# Reshaping a nanobody against a Pseudoalteromonas protein

A leucine sits in a loop beside the strands of the target site, with a glutamine before it and a glycine and a lysine after it. The target is an Up-regulated in Daf-2 domain-containing protein from Pseudoalteromonas, or possibly one domain of it, and the binder is a nanobody.

Target sequence: MSKGNLNVSITNLTGETIYDVSFLHNYKNDAYNEGRTATIEKGETIGVGEVTFWTESENDAANFWWVQFEHFETYYASQLGKFNCELTIDDKTSDGAVRIIVTLDEMTVTPPVSDPKSTKIKATKR

Starting nanobody: QVQLQESGGGLVQAGGSLRLSCAASGSILSDDEMGWYRQAPGKQREFVAISSDTIKFVAGSVKGRFTISRDNAKNTVYLQMNSLEPEDTAVYYCNVYDDYGLYWGQGTQVTVSA

Co-folded model of the target and the binder:
Amino acid sequence: MSKGNLNVSITNLTGETIYDVSFLHNYKNDAYNEGRTATIEKGETIGVGEVTFWTESENDAANFWWVQFEHFETYYASQLGKFNCELTIDDKTSDGAVRIIVTLDEMTVTPPVSDPKSTKIKATKR
Amino acid sequence: QVQLQESGGGLVQAGGSLRLSCAASGSILSDDEMGWYRQAPGKQREFVAISSDTIKFVAGSVKGRFTISRDNAKNTVYLQMNSLEPEDTAVYYCNVYDDYGLYWGQGTQVTVSA
């Protein structure tokens, strides 16, 4: 079991400025990481923090990811507990970063080496 | 459609406890996510706790002090808040994330005095 740490950025592909942006990352053993930024302008990428994780064996560690933001006074978010994008030992030993890309209906998590994965983002219902 | 009603907020002295409840008006599946968030004046809405059949945890800032629990038969999520501090003062919102959408309650005020 080996500890890793990677920087995280968010790229705003929603087509508009987004506000009150935050992410969470949870490793299954109660470790979690969070980051926040007040604003990401259309098309901008902002570093939002870093994540600590463990590689117990290749591809069997759960890494849950979540994002929230405000767009035109409406909150958007993904689901935390159902979305797993694994971080591996190759990601840990890279000199890269995790990129989170958001649209109004999708979050994509792109580790530096491992395959990206996507999940839905939903707006607050009335 | 899901409607959410928070209750249990109020004024409490530092070191005290409160239990928040959030009742949902529709069917909530065990794998739907119910959670608690908070927002203090002039600050971003902040994650507090989440519960579903696959995950249950609380934010690091409240770990050891806050506990989330859920009664699926009553479509209700609870937030037990112990050892409250003035910086816990905020409007607390519950939410539900299901297959149809993301739903928020109207919030309940928690005020912690020194």

All structures and outcomes here are computed by a model, and none is confirmed by experiment. Numbering runs sequentially along each chain, without an antibody scheme.

At the start, the nanobody's first two binding loops, CDR1 and CDR2, surround target L80, while CDR3 lies along target A77 to Q79 and K122 to K125. Every mutation is in the binder, and each trial is built on and compared with the reference, the best design so far.

## Trial 1: E33->Y/Y100->R

E33->Y/Y100->R scores far below the reference. Binder E33 originally hydrogen-bonds to the backbone of target L80 and G81, whereas binder Y100 only grazes the target. The variant has no reliable pose. A bulky ring may fit the loop poorly, but the arginine could also contribute.

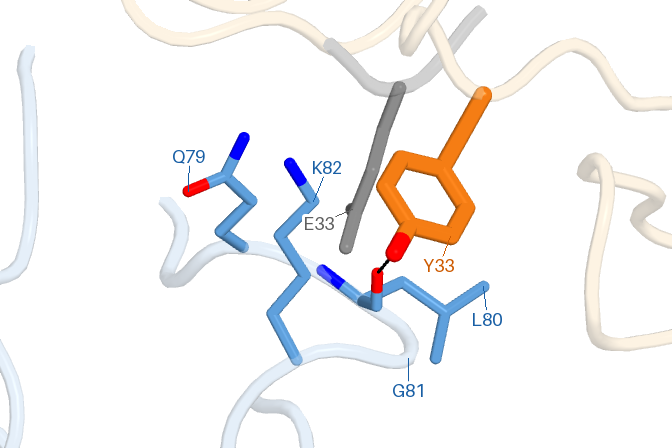
E33->Y near target Q79 to K82, with the old side chain gray, the new one orange and target residues blue. Here and below, any dashes link polar atoms that lie close in one sampled model; the description keeps to bonds found in a majority of the models.

## Trial 2: E33->K/Y103->F

E33->K/Y103->F is predicted to bind much worse, and the model cannot place it with confidence. Binder Y103, which rests on target K125 in the reference, loses only a hydroxyl. Position 33 seems the likelier cause, since lysine reverses the charge and cannot accept hydrogen bonds from backbone amides.

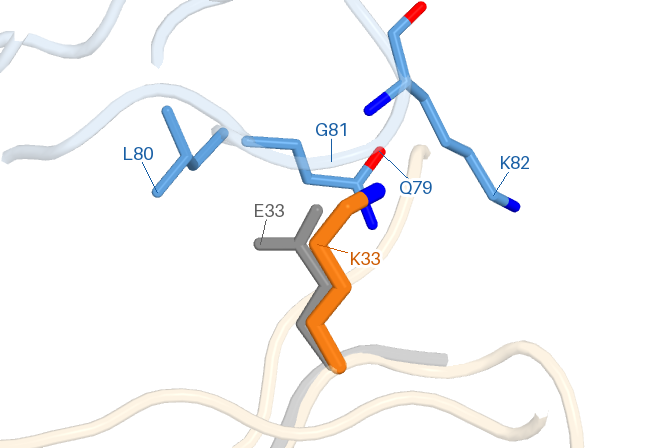
E33->K laid onto the earlier pose, beside target Q79 to K82.

## Trial 3: V58->A/D99->L

V58->A/D99->L scores about level with the reference, which stays. Binder V58 gives up only a marginal contact with target Y32. Binder residue 99 bonds to target K122 through its backbone, which leucine does as readily as aspartate.

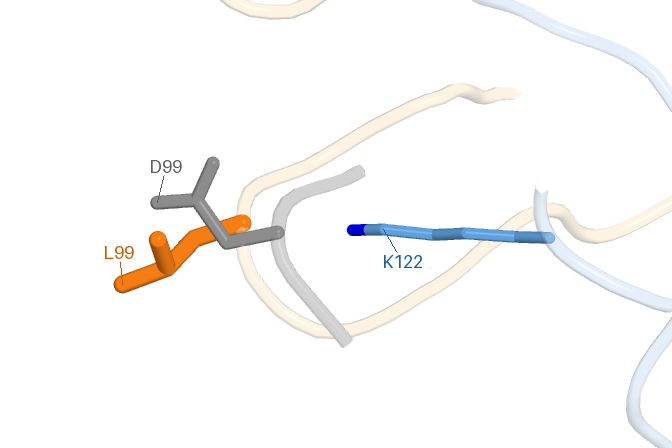
D99->L beside target K122.

## Trial 4: I55->N/Y97->R

With I55->N/Y97->R, predicted affinity is far lower. In the reference, binder I55 covers target N26, L80 and G81, and binder Y97 lies against target A77 to Q79 and K122. No dependable pose emerges, perhaps because two packing side chains become much more polar at once.

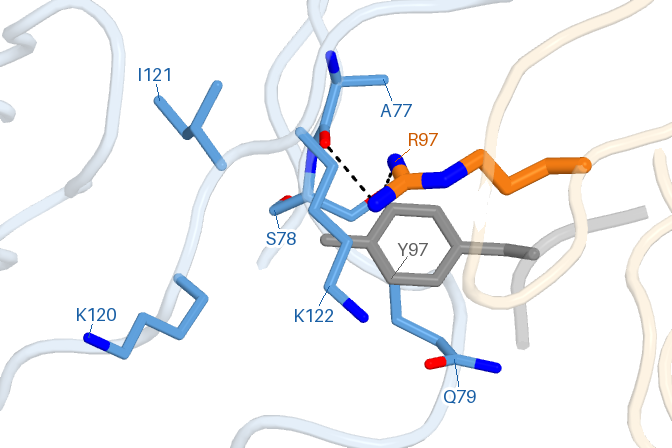
Y97->R near target A77 to Q79 and K120 to K122.

## Trial 5: E33->D/L102->I

E33->D/L102->I scores far above the reference and replaces it. Aspartate, one methylene shorter than glutamate, keeps the backbone bonds to target L80 and G81, while binder I102 meets target Y75, K122 and T124.

The pose shifts. Binder D32 gains a salt bridge to target K82, and binder Y37 leaves target W66 to hydrogen-bond with target Y75. The shorter acid may draw CDR1 closer to the loop, although neither mutation is tested alone.

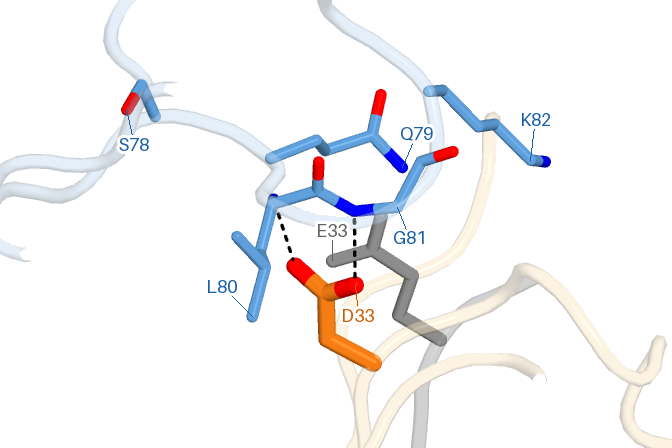
E33->D beside target S78 to K82.

## Trial 6: L29->Q/D33->T/G101->Q

By the model, L29->Q/D33->T/G101->Q is much less likely to bind, and its placement is uncertain. Binder L29 and G101 hardly reach the target in the reference, so suspicion falls on threonine, whose branched side chain may be a poor substitute for the carboxylate.

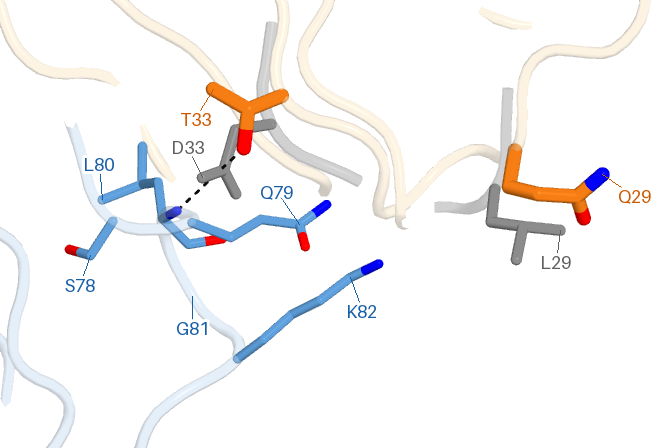
D33->T and L29->Q near target S78 to K82.

## Trial 7: D33->V/D99->S

D33->V/D99->S also scores far below the reference, without a trustworthy pose. Valine's side chain cannot hydrogen-bond to the target loop. Serine cannot make the salt bridge that binder D99 now forms with target K82. Either loss could matter.

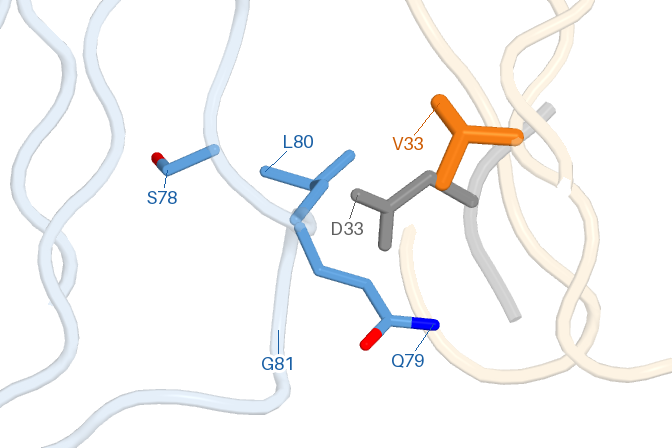
D33->V beside target S78 to G81.

## Trial 8: I50->V/Y97->F/D99->G

Predicted affinity is much lower for I50->V/Y97->F/D99->G. Binder V50 still touches target W66 and L80. Phenylalanine, however, lacks the hydroxyl that bonds to the backbone of target A77 and K122, and glycine loses both the bridge to target K82 and the bond to K122. These polar losses together plausibly explain the drop.

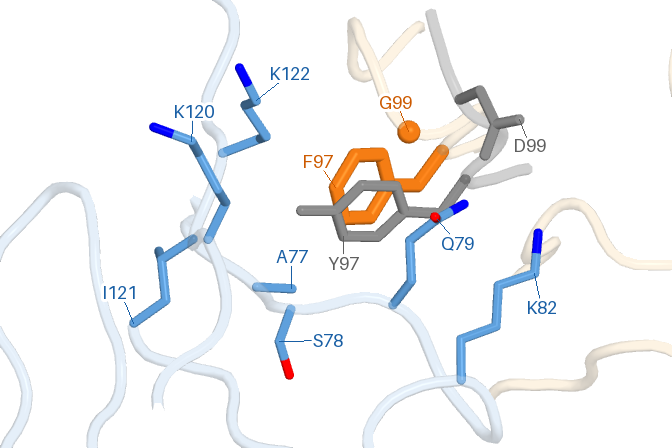
Y97->F and D99->G near target A77 to Q79, K82 and K122.

## Trial 9: D33->I/I102->N

D33->I/I102->N is predicted to bind far worse. The model settles on no pose, but both changes look mismatched: a hydrocarbon replaces the acid facing the target loop's backbone, and a polar amide replaces the hydrocarbon against target Y75.

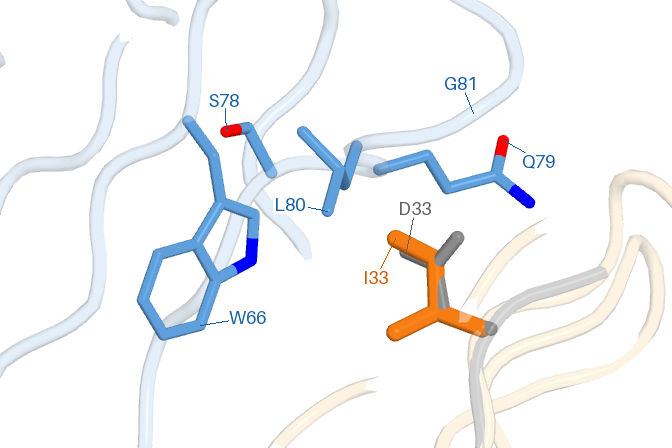
D33->I laid onto the earlier pose, near target W66 and S78 to G81.

## Trial 10: D31->W/D98->H/D99->T

D31->W/D98->H/D99->T scores below the reference. Tryptophan still lies against target K82, and all three new residues make backbone hydrogen bonds. Yet K82 loses its salt bridges to binder D99 and D32, suggesting that packing alone does not replace charge pairing here.

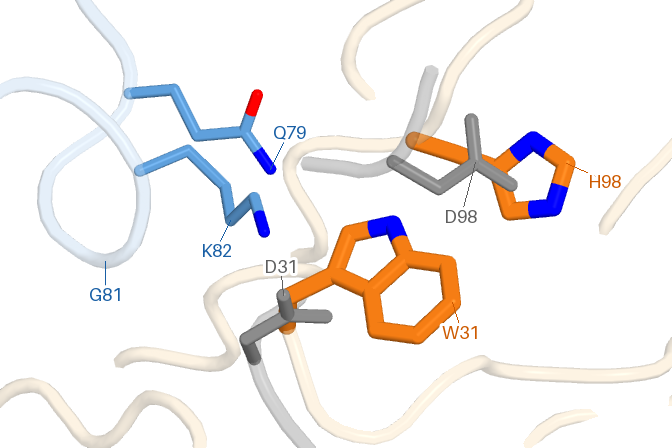
D31->W and D98->H near target Q79, G81 and K82.

## Trial 11: I50->A/Y97->R/G101->N

The model finds I50->A/Y97->R/G101->N far less likely to bind. Alanine surrenders most of the packing on target W66 and L80, while binder N101 stays peripheral. Arginine bonds to the backbone of target A77 and S78 but brings positive charge near target K122. Lost packing and repulsion may both contribute.

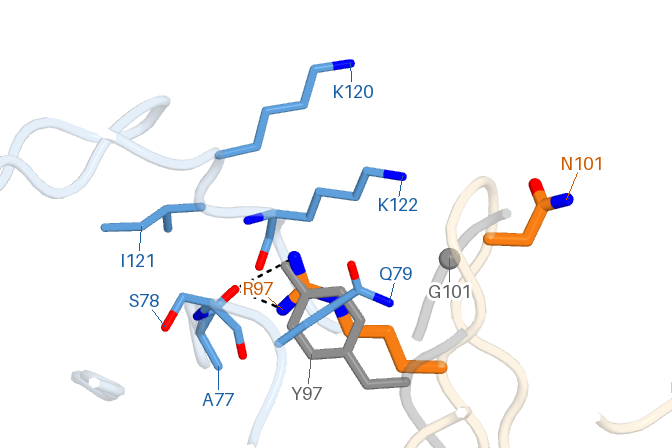
Y97->R and G101->N near target A77 to Q79 and K120 to K122.

## Trial 12: Y97->I/Y100->E/I102->F

Y97->I/Y100->E/I102->F is predicted to bind better and becomes the reference. Binder F102 keeps the isoleucine's partners, extends to target Y76 and A77, and adds a backbone bond to target T124. Binder I97 retains packing on target Q79 and K122 without tyrosine's hydrogen bonds, so those are dispensable in this combination.

Binder E100 only brushes target K122, though its charge is complementary. The broader aromatic contact is a plausible source of the gain, but the three mutations are not separated.

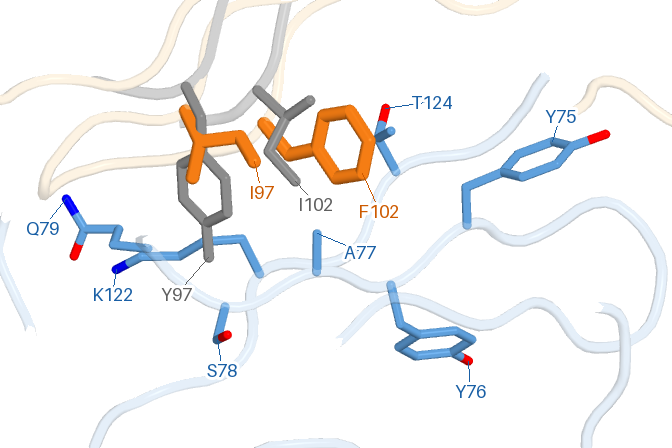
Y97->I and I102->F against target Y75 to Q79, K122 and T124.

## Trial 13: D32->K/D98->Y

D32->K/D98->Y scores far below the new reference. Binder residues 31 and 32 both lose their salt bridges to target K82, and binder residue 98 loses its backbone bond to target Q79. Removing two acids and adding a lysine probably spoils the charge match with this loop.

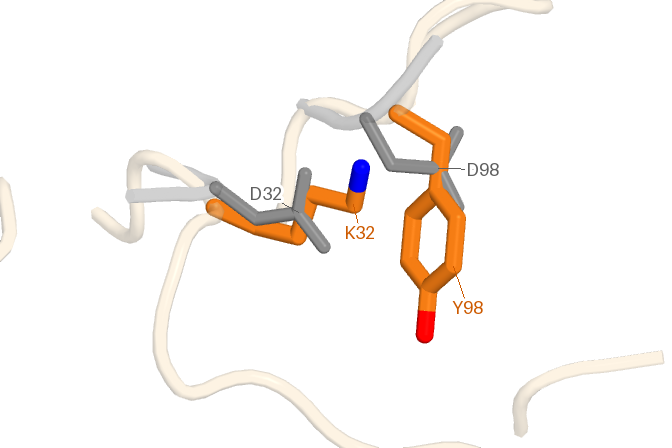
D98->Y and D32->K with the old binder laid onto the new pose, and no target residue near enough to draw.

## Trial 14: I97->R/D98->R

For I97->R/D98->R, predicted affinity is much lower. Binder R97 bonds to the backbone of target A77 and S78, but binder R98 finds no stable partner, and the bridge from binder D32 to target K82 disappears. Added positive charge near the target's lysines may outweigh the new bonds.

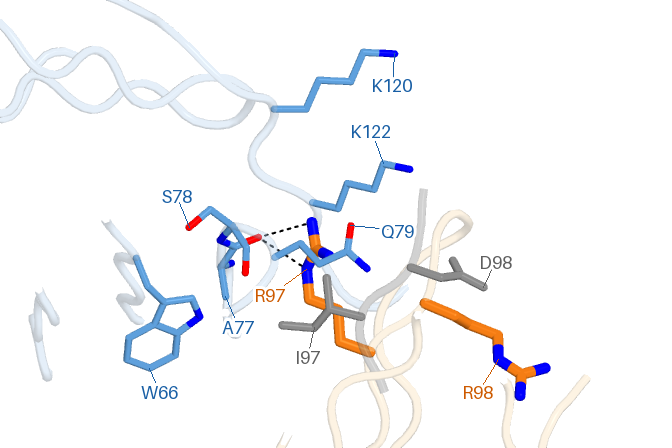
I97->R and D98->R near target W66, A77 to Q79, K120 and K122.

## Trial 15: L29->S/D33->N/T54->E

L29->S/D33->N/T54->E scores about the same as the reference and is not carried forward. Binder S29 makes no lasting contact, and binder E54 loses threonine's bond to target N29. Asparagine at 33 bonds to the backbone of target S78 and L80, suggesting that shape and hydrogen bonding matter more there than negative charge.

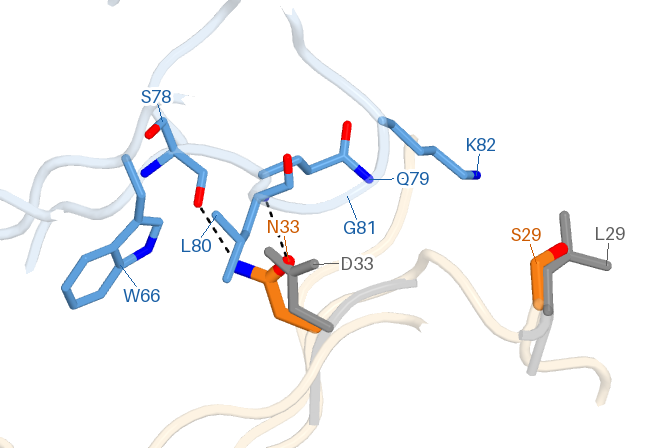
D33->N and L29->S near target W66 and S78 to K82.

## Trial 16: T54->K/F102->K

T54->K/F102->K is predicted to bind much worse. Binder K54 loses the bond to target N29, a loss tolerated in trial 15. Binder K102 keeps most of the ring's contacts but no longer reaches target Y76. Placing a charge on this packing surface near target K122 may be costly, though either lysine could be responsible.

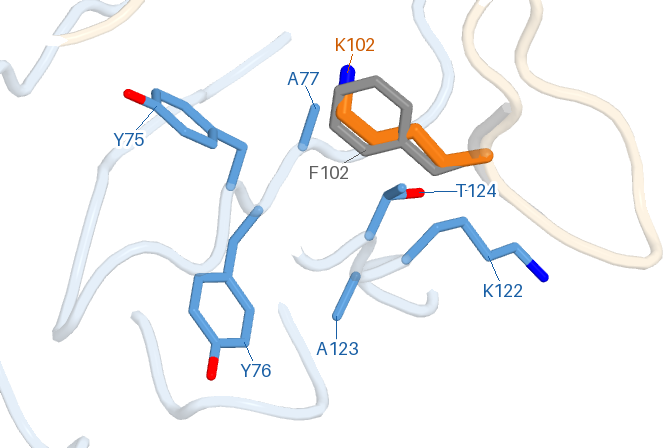
F102->K against target Y75 to A77 and K122 to T124.

## The final design: E33->D/Y97->I/Y100->E/L102->F

The best design comes from trial 12, retains D33 from trial 5, and scores far above the start, with a confidently modelled interface.

Final sequence: QVQLQESGGGLVQAGGSLRLSCAASGSILSDDDMGWYRQAPGKQREFVAISSDTIKFVAGSVKGRFTISRDNAKNTVYLQMNSLEPEDTAVYYCNVIDDEGFYWGQGTQVTVSA

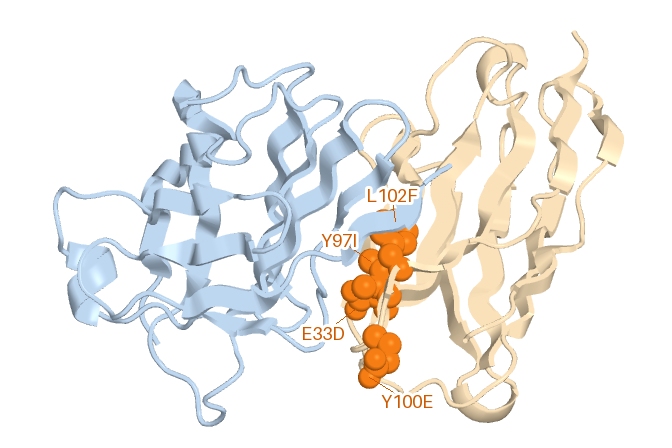
The final complex, with the target pale blue, the binder pale orange and side chains that differ from the start as orange spheres.

## What this target wants from a binder

The predictions favor a compact hydrogen-bond acceptor at binder position 33, aspartate or apparently asparagine, facing the backbone around target L80. Acids at binder 31, 32 and 99 pair with target K82.

They also favor hydrophobic packing around this polar centre: binder I50 and I55 on target L80, isoleucine or tyrosine at binder 97 against target Q79 and K122, and phenylalanine at binder 102 across target Y75 to A77. Binder framework residues Y37, F47 and W104 extend the interface but are untested.

The changes to avoid, all inferred from combined mutations, are aromatic, beta-branched or basic residues at 33, smaller side chains at 50, polar ones at 102, and loss of the acids that meet target K82. Every variant that adds a lysine or arginine is predicted to bind far worse.